The surface covered by this nanobody was a patch of strands and flanking loops on a WYL domain-containing protein from Sphingomonadales, where small nonpolar side chains lay among glutamines and charged residues. All structures were modelled, and every effect on binding was a prediction drawn from those models, not a measurement.

Target sequence: MQHNSPTIADLGQTLAQAIRNKQMVQAVYNAVPMDLAPHQIFVRNDALYVSAFNPQKKRREDESPALGHFKIAGLTNLHLTQDQFAPLPEEGRRLPRESDQLIFAID

Starting nanobody, numbered sequentially: QVQLVESGGGLVQAGGSLRLSCAASGFTVSTYNMYWYRQAPGKEREWVAAILSIDGSTEYADSVKGRFTISRDNAKNTVYLQMNSLKPEDTAVYYCYVFKNRSYWGQGTQVTVSA

Predicted structure:
């Protein structure tokens, strides 16, 4: 019995709440713990993804901040925090592919 | 005001041990994920270890698994990195990190492992 394992729908609901409230989340992805600022939920190839800013990711000095794209099924230990974030500018929120289907987005 | 102060670095022979400390102020370490990162000369900064706020569980980069242990002392508001079986490849500046509304990095402590 997997009573304590969240479904994809449960993860999506947590991320949607974070997006609505501009709340940071914490999670483990590919065995790496991270803090994420979720901005968008979208579908690619029948899988759910979240676009999120990861403040721990290294960036060049001349690089604009950019959202990472995380397969929702790959997130473990996902939970909301009490910290809020300021969203990236709208220019930084474009989905990377025309075939990506936006489901939910930060206002 | 969040502040992170690392200490405990130094010069050690390969095979030796060191214990790093990260003294935190301005927040309670048990309520945030606390991370150790390191940066070797000429390389990009890399994640080493974390202790998770949700349950106190620990995660490690593959390169240090089994040799390094992260822990915390909530009464002292301090996070530790016990480093055993040190290798020359562990030579780096080690940084404590927390995200609390924004990123905070300590100034780092140098660890040098001689062959």
């Amino acid at each position: 019995m997997q009573h304590n394992s969240p479904t994809i729908a449960d993860l999506g609901q947590t991320l949607a709440q974070a997006i609505r409230n501009k709340q940071m989340v914490q999670a483990v992805y590919n065995a790496v713990p991270m803090d994420l600022a979720p901005h968008q939920i979208f579908v690619r190839n029948d899988a759910l993804y979240v676009s999120a800013f990861n403040p721990q990711k290294k960036r060049r000095e001349d690089e604009s901040p950019a959202l990472g794209h995380f397969k929702i099924a790959g997130l473990t230990n996902l939970h909301l925090t009490q910290d809020q974030f300021a969203p990236l500018p709208e220019e930084g929120r474009r989905l990377p592919r025309e075939s990506d289907q936006l489901i939910f987005a930060i206002d | 005001q969040v502040q992170l102060v690392e200490s405990g670095g130094g010069l050690v022979q390969a095979g030796g041990s060191l214990r790093l400390s990260c003294a935190a102020s301005g927040f309670t370490v048990s309520t945030y994920n606390m991370y150790w990162y390191r940066q070797a000369p000429g390389k990009e900064r890399e994640w080493v270890a974390a202790i998770l706020s949700i349950d106190g569980s620990t995660e490690y980069a593959d390169s240090v698994k089994g040799r390094f242990t992260i822990s915390r002392d909530n009464a002292k508001n301090t996070v530790y990195l016990q480093m055993n079986s040190l290798k020359p490849e562990d030579t780096a500046v080690y940084y404590c990190y927390v995200f609390k509304n924004r990123s905070y990095w300590g100034q780092g402590t140098q660890v040098t492992v001689s062959a």

At the outset, binder Tyr35, Trp47, Ala50, Leu52 and Glu59 gathered around target Pro33. CDR1 met target Gln26, while CDR3 reached Pro55, Gln56 and Asp83. Each variant was compared with its parent, the best design up to that point.

A50V+F99I was predicted to be strongly deleterious. Binder Ala50 in CDR2 had rested against target Pro33, and Phe99 in CDR3 against target Met24, Asp35 and Pro55. The variant could not be placed reliably, so crowding by valine and loss of the broad aromatic ring remained only possible causes.

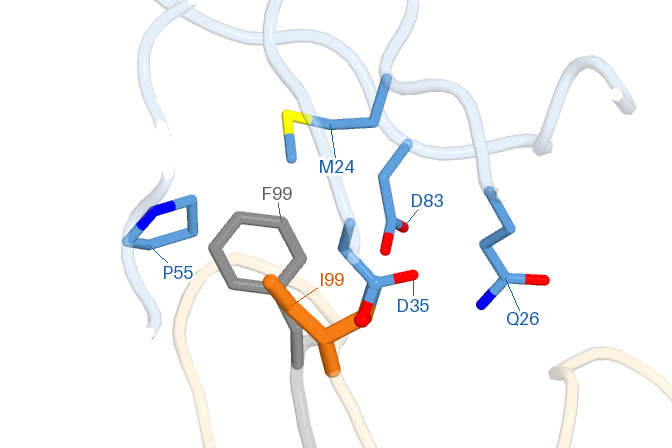
F99I near target Met24, Asp35 and Pro55, with the old side chain gray, the new one orange and target residues blue. The close-ups each come from a single predicted structure, whose polar contacts are dashed; only those that persist from model to model count as bonds in the text.

K100N+S103T was also predicted to be strongly deleterious. These CDR3 positions had only grazed target Asp83 and Pro55, respectively. No dependable binding mode emerged, and such faint contacts did not explain why.

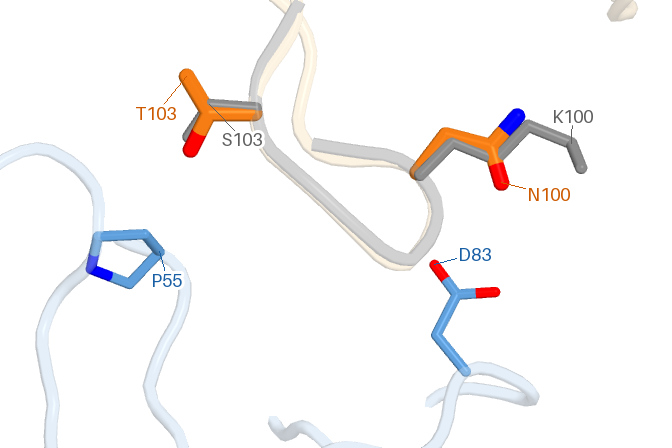
K100N+S103T laid onto the parent's pose, beside target Pro55 and Asp83.

Y32R+E59M was predicted to be beneficial and became the parent. In CDR1, binder Tyr32 had hardly reached target Asp83, whereas arginine formed a salt bridge with it. In CDR2, methionine extended the old glutamate's contact with target Pro33 to Val28 and Ala31, a nonpolar patch likely to suit an uncharged chain. Binder Tyr37 also replaced Tyr35 in hydrogen bonding to target Gln56, and Asn101 lost a backbone bond to target Asp83. Either edit could have supplied the gain.

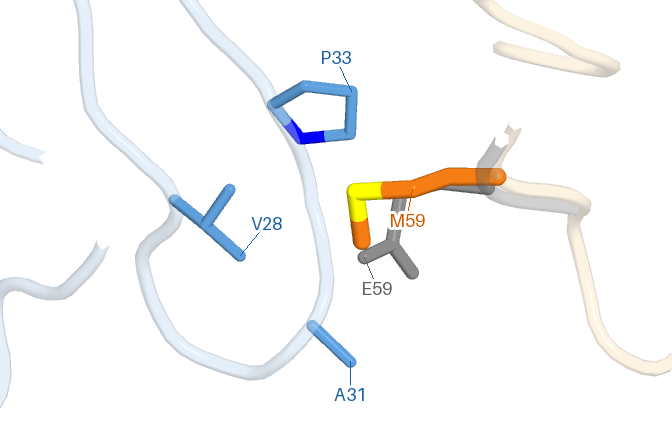
E59M beside target Val28, Ala31 and Pro33.

I54L+K100S was predicted to be beneficial too, and both edits were carried forward. Leucine in CDR2 lay against target His79 as isoleucine had, and serine, like lysine, only brushed Asp83. The new contacts arose next door, between binder Arg32 and target Gln82 and between binder Asn101 and target Asp83. Removing the long lysine may have let these neighbors settle.

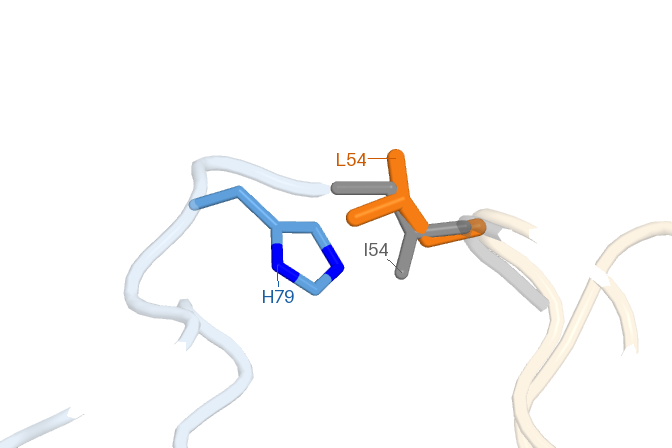
I54L beside target His79.

For this parent, L54V+N101E was predicted to be deleterious. Valine still reached target His79. Binder Asn101, in CDR3, had nestled against target Asp83 and hydrogen bonded to the Gln84 backbone, but glutamate made only a backbone bond to Asp83. A longer, acidic chain plausibly fitted poorly beside that aspartate.

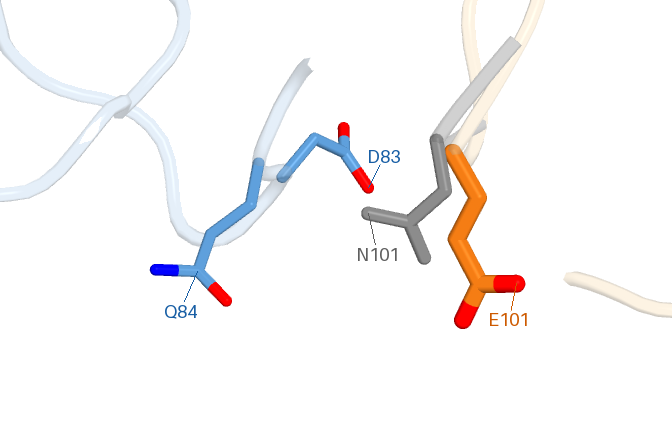
N101E beside target Asp83 and Gln84.

A strongly deleterious effect was predicted for N33H+S103Y. Binder Asn33 in CDR1 had hydrogen bonded to target Gln26, and Ser103 had skimmed target Pro55. Both edits introduced rings that may have been too bulky, though the modelled complex was too uncertain to tell.

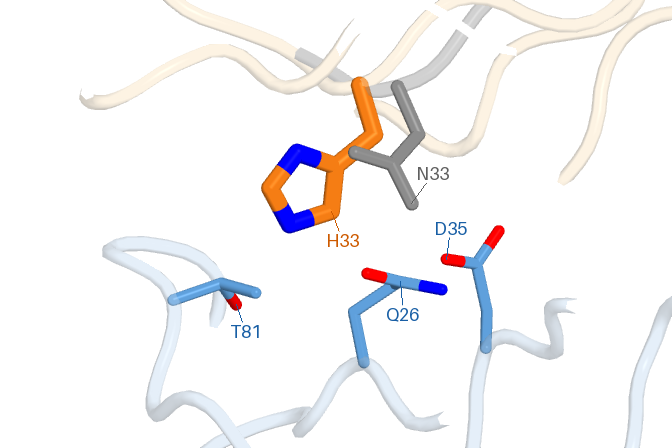
N33H near target Gln26, Asp35 and Thr81.

R32S+N101D was predicted to be strongly deleterious. Serine could not reproduce binder Arg32's salt bridge with target Asp83 or its contact with Gln82, and merely grazed Gln26. Aspartate, though shaped like asparagine, lost the bond to target Gln84. Removing a positive charge and adding a negative one probably both worked against binding near Asp83.

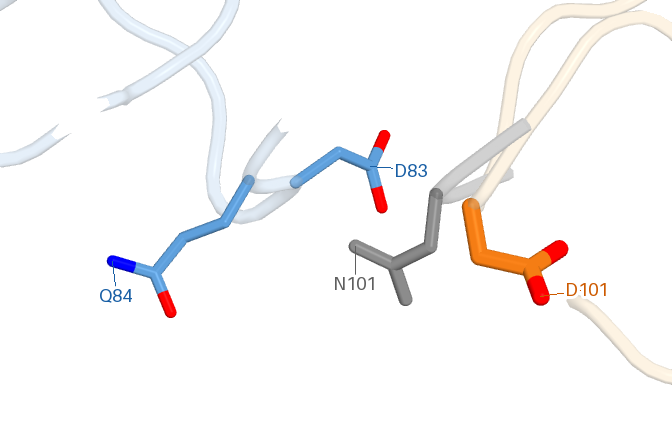
N101D beside target Asp83 and Gln84.

L54I+S100A was predicted to be neutral, leaving the parent in place. Isoleucine met target His79 as leucine did, and alanine stayed at the fringe of Asp83. Since restoring isoleucine showed no evident cost here, the earlier gain may have owed more to shortening binder residue 100.

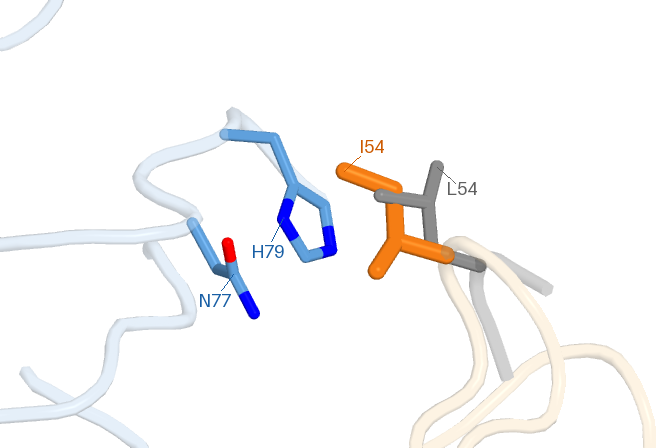
L54I near target Asn77 and His79.

The pair R32L+N101Y was predicted to be strongly deleterious. Leucine gave up the salt bridge and only brushed target Gln26. Tyrosine made a backbone bond to target Asp83 but lost asparagine's bond to Gln84, and binder Phe99 lost its contact with Asp83. Hydrophobic bulk appeared a poor substitute for matched polar groups on this loop.

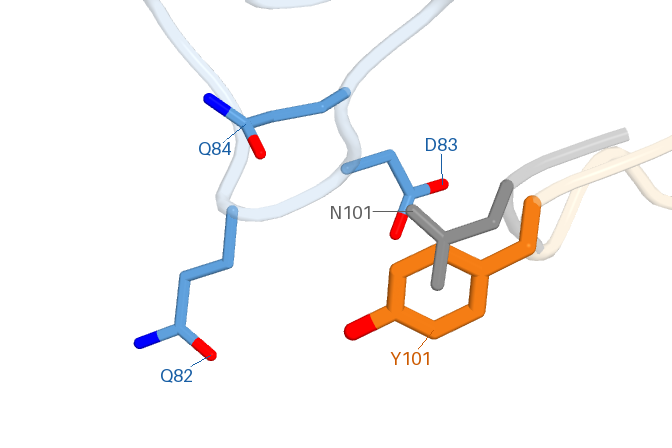
N101Y near target Gln82, Asp83 and Gln84.

L52K+S103R was likewise predicted to be strongly deleterious. In CDR2, lysine exchanged a faint contact with target Pro33 for faint ones with Val28 and Asn77. Arginine gained a hydrogen bond to the backbone of target Pro55 but came close to target Arg59, and binder Asn101 loosened from Asp83. Repulsion between the arginines may have outweighed the new bond.

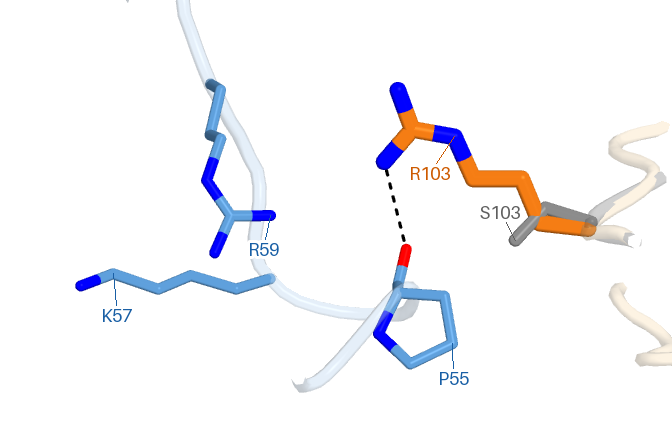
S103R near target Pro55, Lys57 and Arg59.

With S100K+N101M, the predicted effect was strongly deleterious. The restored lysine found no salt bridge with target Asp83, and binder Arg32 again lacked its contact with Gln82. Methionine, with no amide to offer, lost the hydrogen bond to target Gln84 and scarcely reached the loop. Either change could have contributed.

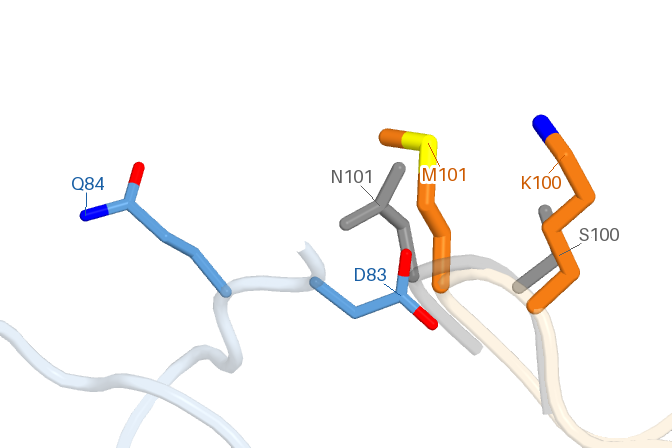
S100K+N101M beside target Asp83 and Gln84.

S100A+S103P was predicted to be neutral and was not kept. Alanine again remained marginal to target Asp83, while proline sat more closely against target Pro55 than serine had. Both small residues seemed tolerated, but the added contact brought no apparent benefit.

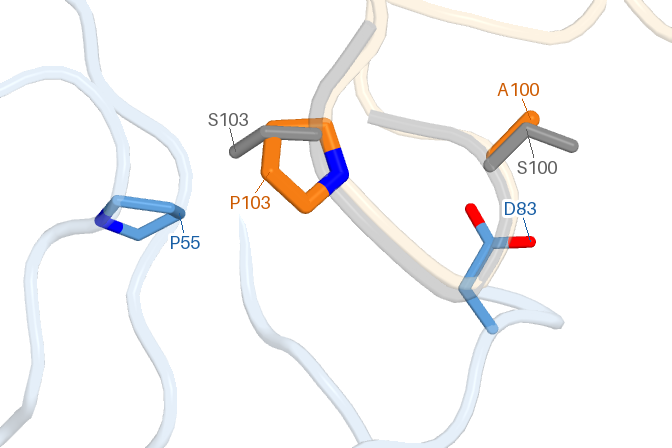
S100A+S103P near target Pro55 and Asp83.

S53D+S103T was predicted to be strongly deleterious. Binder Ser53 in CDR2 had by now only a light contact with target Gln26, and aspartate just skimmed Gln26 and His79, gaining no charged partner. Threonine leaned on target Pro55, while binder Asn101 loosened from Asp83. As both variants carrying S103T fared badly, its branched side chain may have disturbed CDR3, although it was never tried alone.

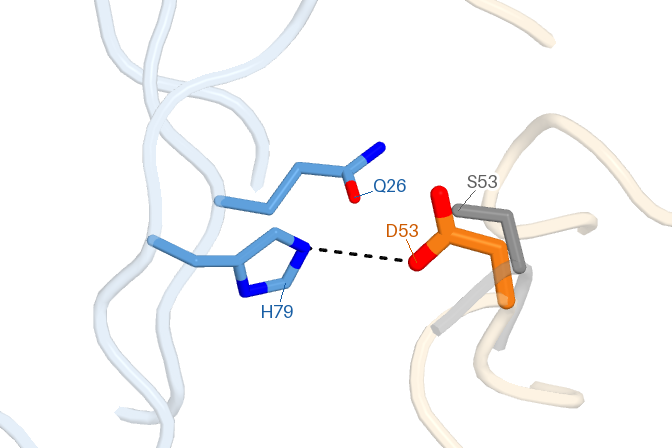
S53D beside target Gln26 and His79.

A50L+Y97D was predicted to be strongly deleterious. The nanobody adopted a different pose, with leucine faintly near target Val43 and Leu48, and aspartate near Gln101. Gone were the contacts of binder Ala50 with target Pro33 and of Tyr97, in CDR3, with target Gln56. As with valine earlier, position 50 may have lacked room for a larger side chain.

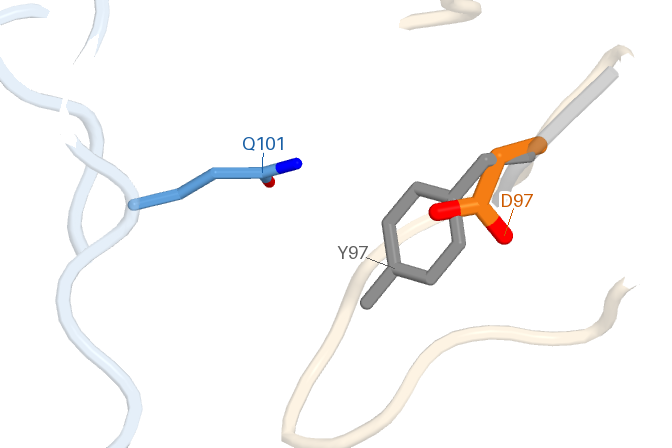
Y97D near target Gln101, with the parent laid onto the new pose.

A neutral effect was predicted for S53L+F99Y, so the parent stood. Tyrosine preserved phenylalanine's contacts with target Met24, Asp35, Pro55 and Asp83 and added a hydrogen bond to the Gln84 backbone. Leucine hardly engaged target Gln26 or His79. Either the new bond was worth little or leucine offset it.

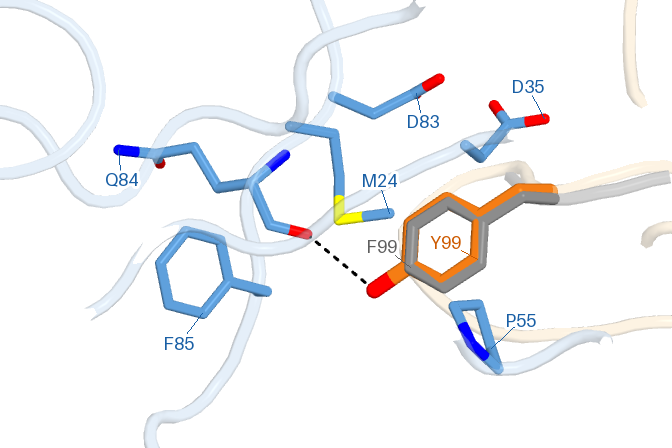
F99Y among target Met24, Asp35, Pro55, Asp83 and Gln84.

Y97N+F99Y was also predicted to be neutral and was set aside. Binder Tyr99 again bonded to target Gln84. Asparagine replaced the ring contact at target Gln56 with a hydrogen bond, while binder Tyr37 lost its own bond to that glutamine. Binder Trp105 gained contact with Gln56, and Ser103 with Pro55, so the gains and losses may have balanced.

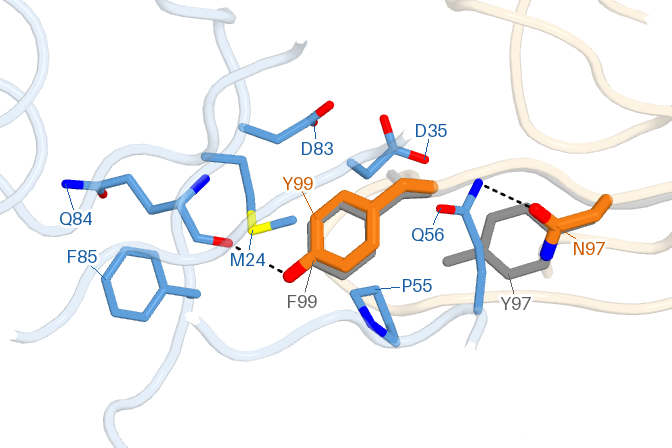
Y97N+F99Y near target Pro55, Gln56 and Gln84.

N33S+F99Y was predicted to be beneficial and became the new parent. Serine surrendered binder Asn33's hydrogen bond to target Gln26 and retained only a light touch, while Tyr99 made its bond to Gln84. Because F99Y had been neutral in other pairings, the smaller residue 33 may have eased the fit, but the contacts did not establish this.

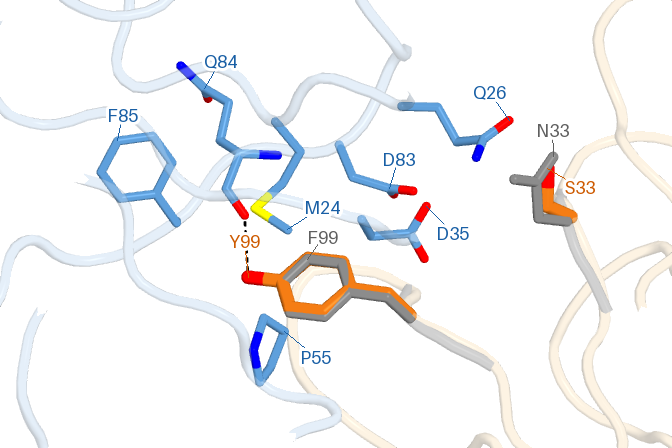
N33S+F99Y near target Gln26, Asp35 and Gln84.

L52Y+Y97D was predicted to be strongly deleterious and gave no trustworthy pose. Binder Leu52 had lain at the edge of target Gln26 and Pro33, and Tyr97 against Gln56. Both variants containing Y97D lost the original binding mode, hinting that an acid was unwelcome where asparagine had been tolerated, though the larger residue 52 could also have interfered.

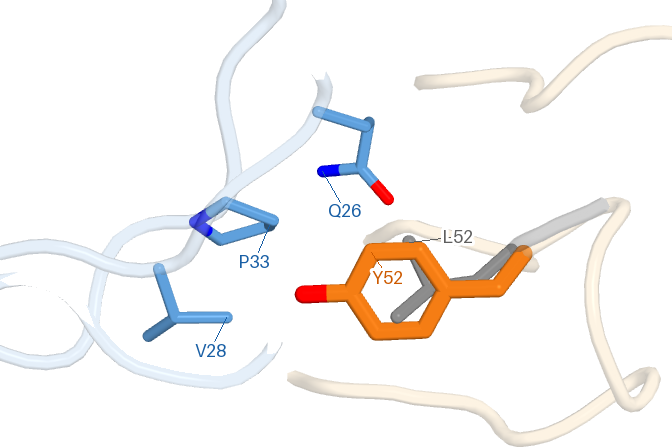
L52Y laid onto the parent's pose, near target Gln26, Val28 and Pro33.

The double reversion M59E+Y99F was predicted to be deleterious. Glutamate lost methionine's close fit against target Val28 and Pro33, only brushing Pro33 and Asn77. Phenylalanine kept the ring contacts but lacked the hydroxyl to bond with target Gln84. This supported keeping binder Met59 and Tyr99, without separating their contributions.

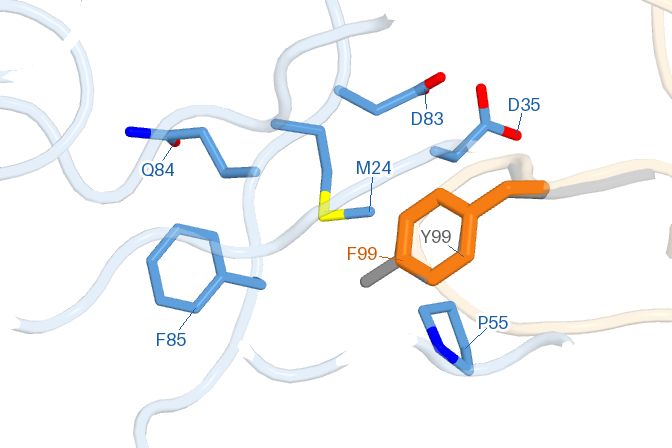
Y99F among target Met24, Asp35, Pro55, Asp83 and Gln84.

The best design thus carried Y32R+N33S+I54L+E59M+F99Y+K100S. It had a confidently modelled interface and was predicted to bind far better than the starting nanobody.

Final sequence: QVQLVESGGGLVQAGGSLRLSCAASGFTVSTRSMYWYRQAPGKEREWVAAILSLDGSTMYADSVKGRFTISRDNAKNTVYLQMNSLKPEDTAVYYCYVYSNRSYWGQGTQVTVSA

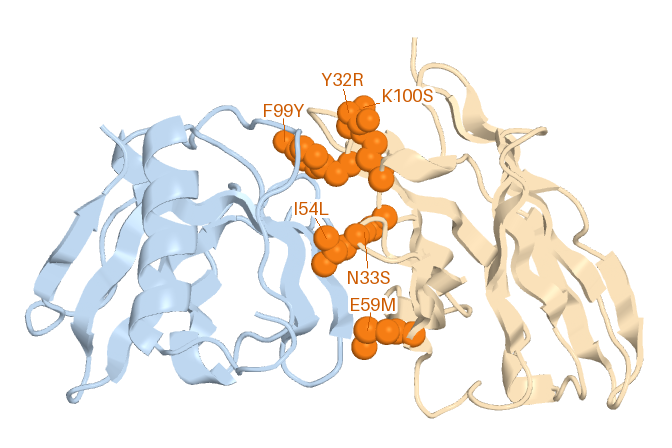
The final complex, with the target pale blue, the binder pale orange and side chains that differ from the start as orange spheres.

Taken together, the predictions favored a binder that covered the nonpolar patch at target Val28 and Pro33 and met the Gln82 to Gln84 loop with matched polar groups. On the patch, that meant a small Ala50 and a flexible, hydrophobic Met59, alongside the unedited binder Tyr35 and Trp47. At the loop, it meant binder Arg32 pairing with target Asp83, and the amide of Asn101 and hydroxyl of Tyr99 reaching the Gln84 backbone, with the Tyr99 ring spanning target Met24, Asp35 and Pro55. Binder Tyr37, Tyr97 and Trp105 surrounded target Gln56, and either leucine or isoleucine at 54 suited target His79. Small residues were preferred at binder positions 33 and 100, and serine or proline at 103.

With the caution that edits always came in pairs, the predictions argued against enlarging binder positions 33 and 50, replacing Arg32, Leu52 or Asn101, and placing acids at 53, 59, 97 or 101. They also disfavored threonine or tyrosine at 103, as well as arginine, which brought a positive charge close to target Arg59.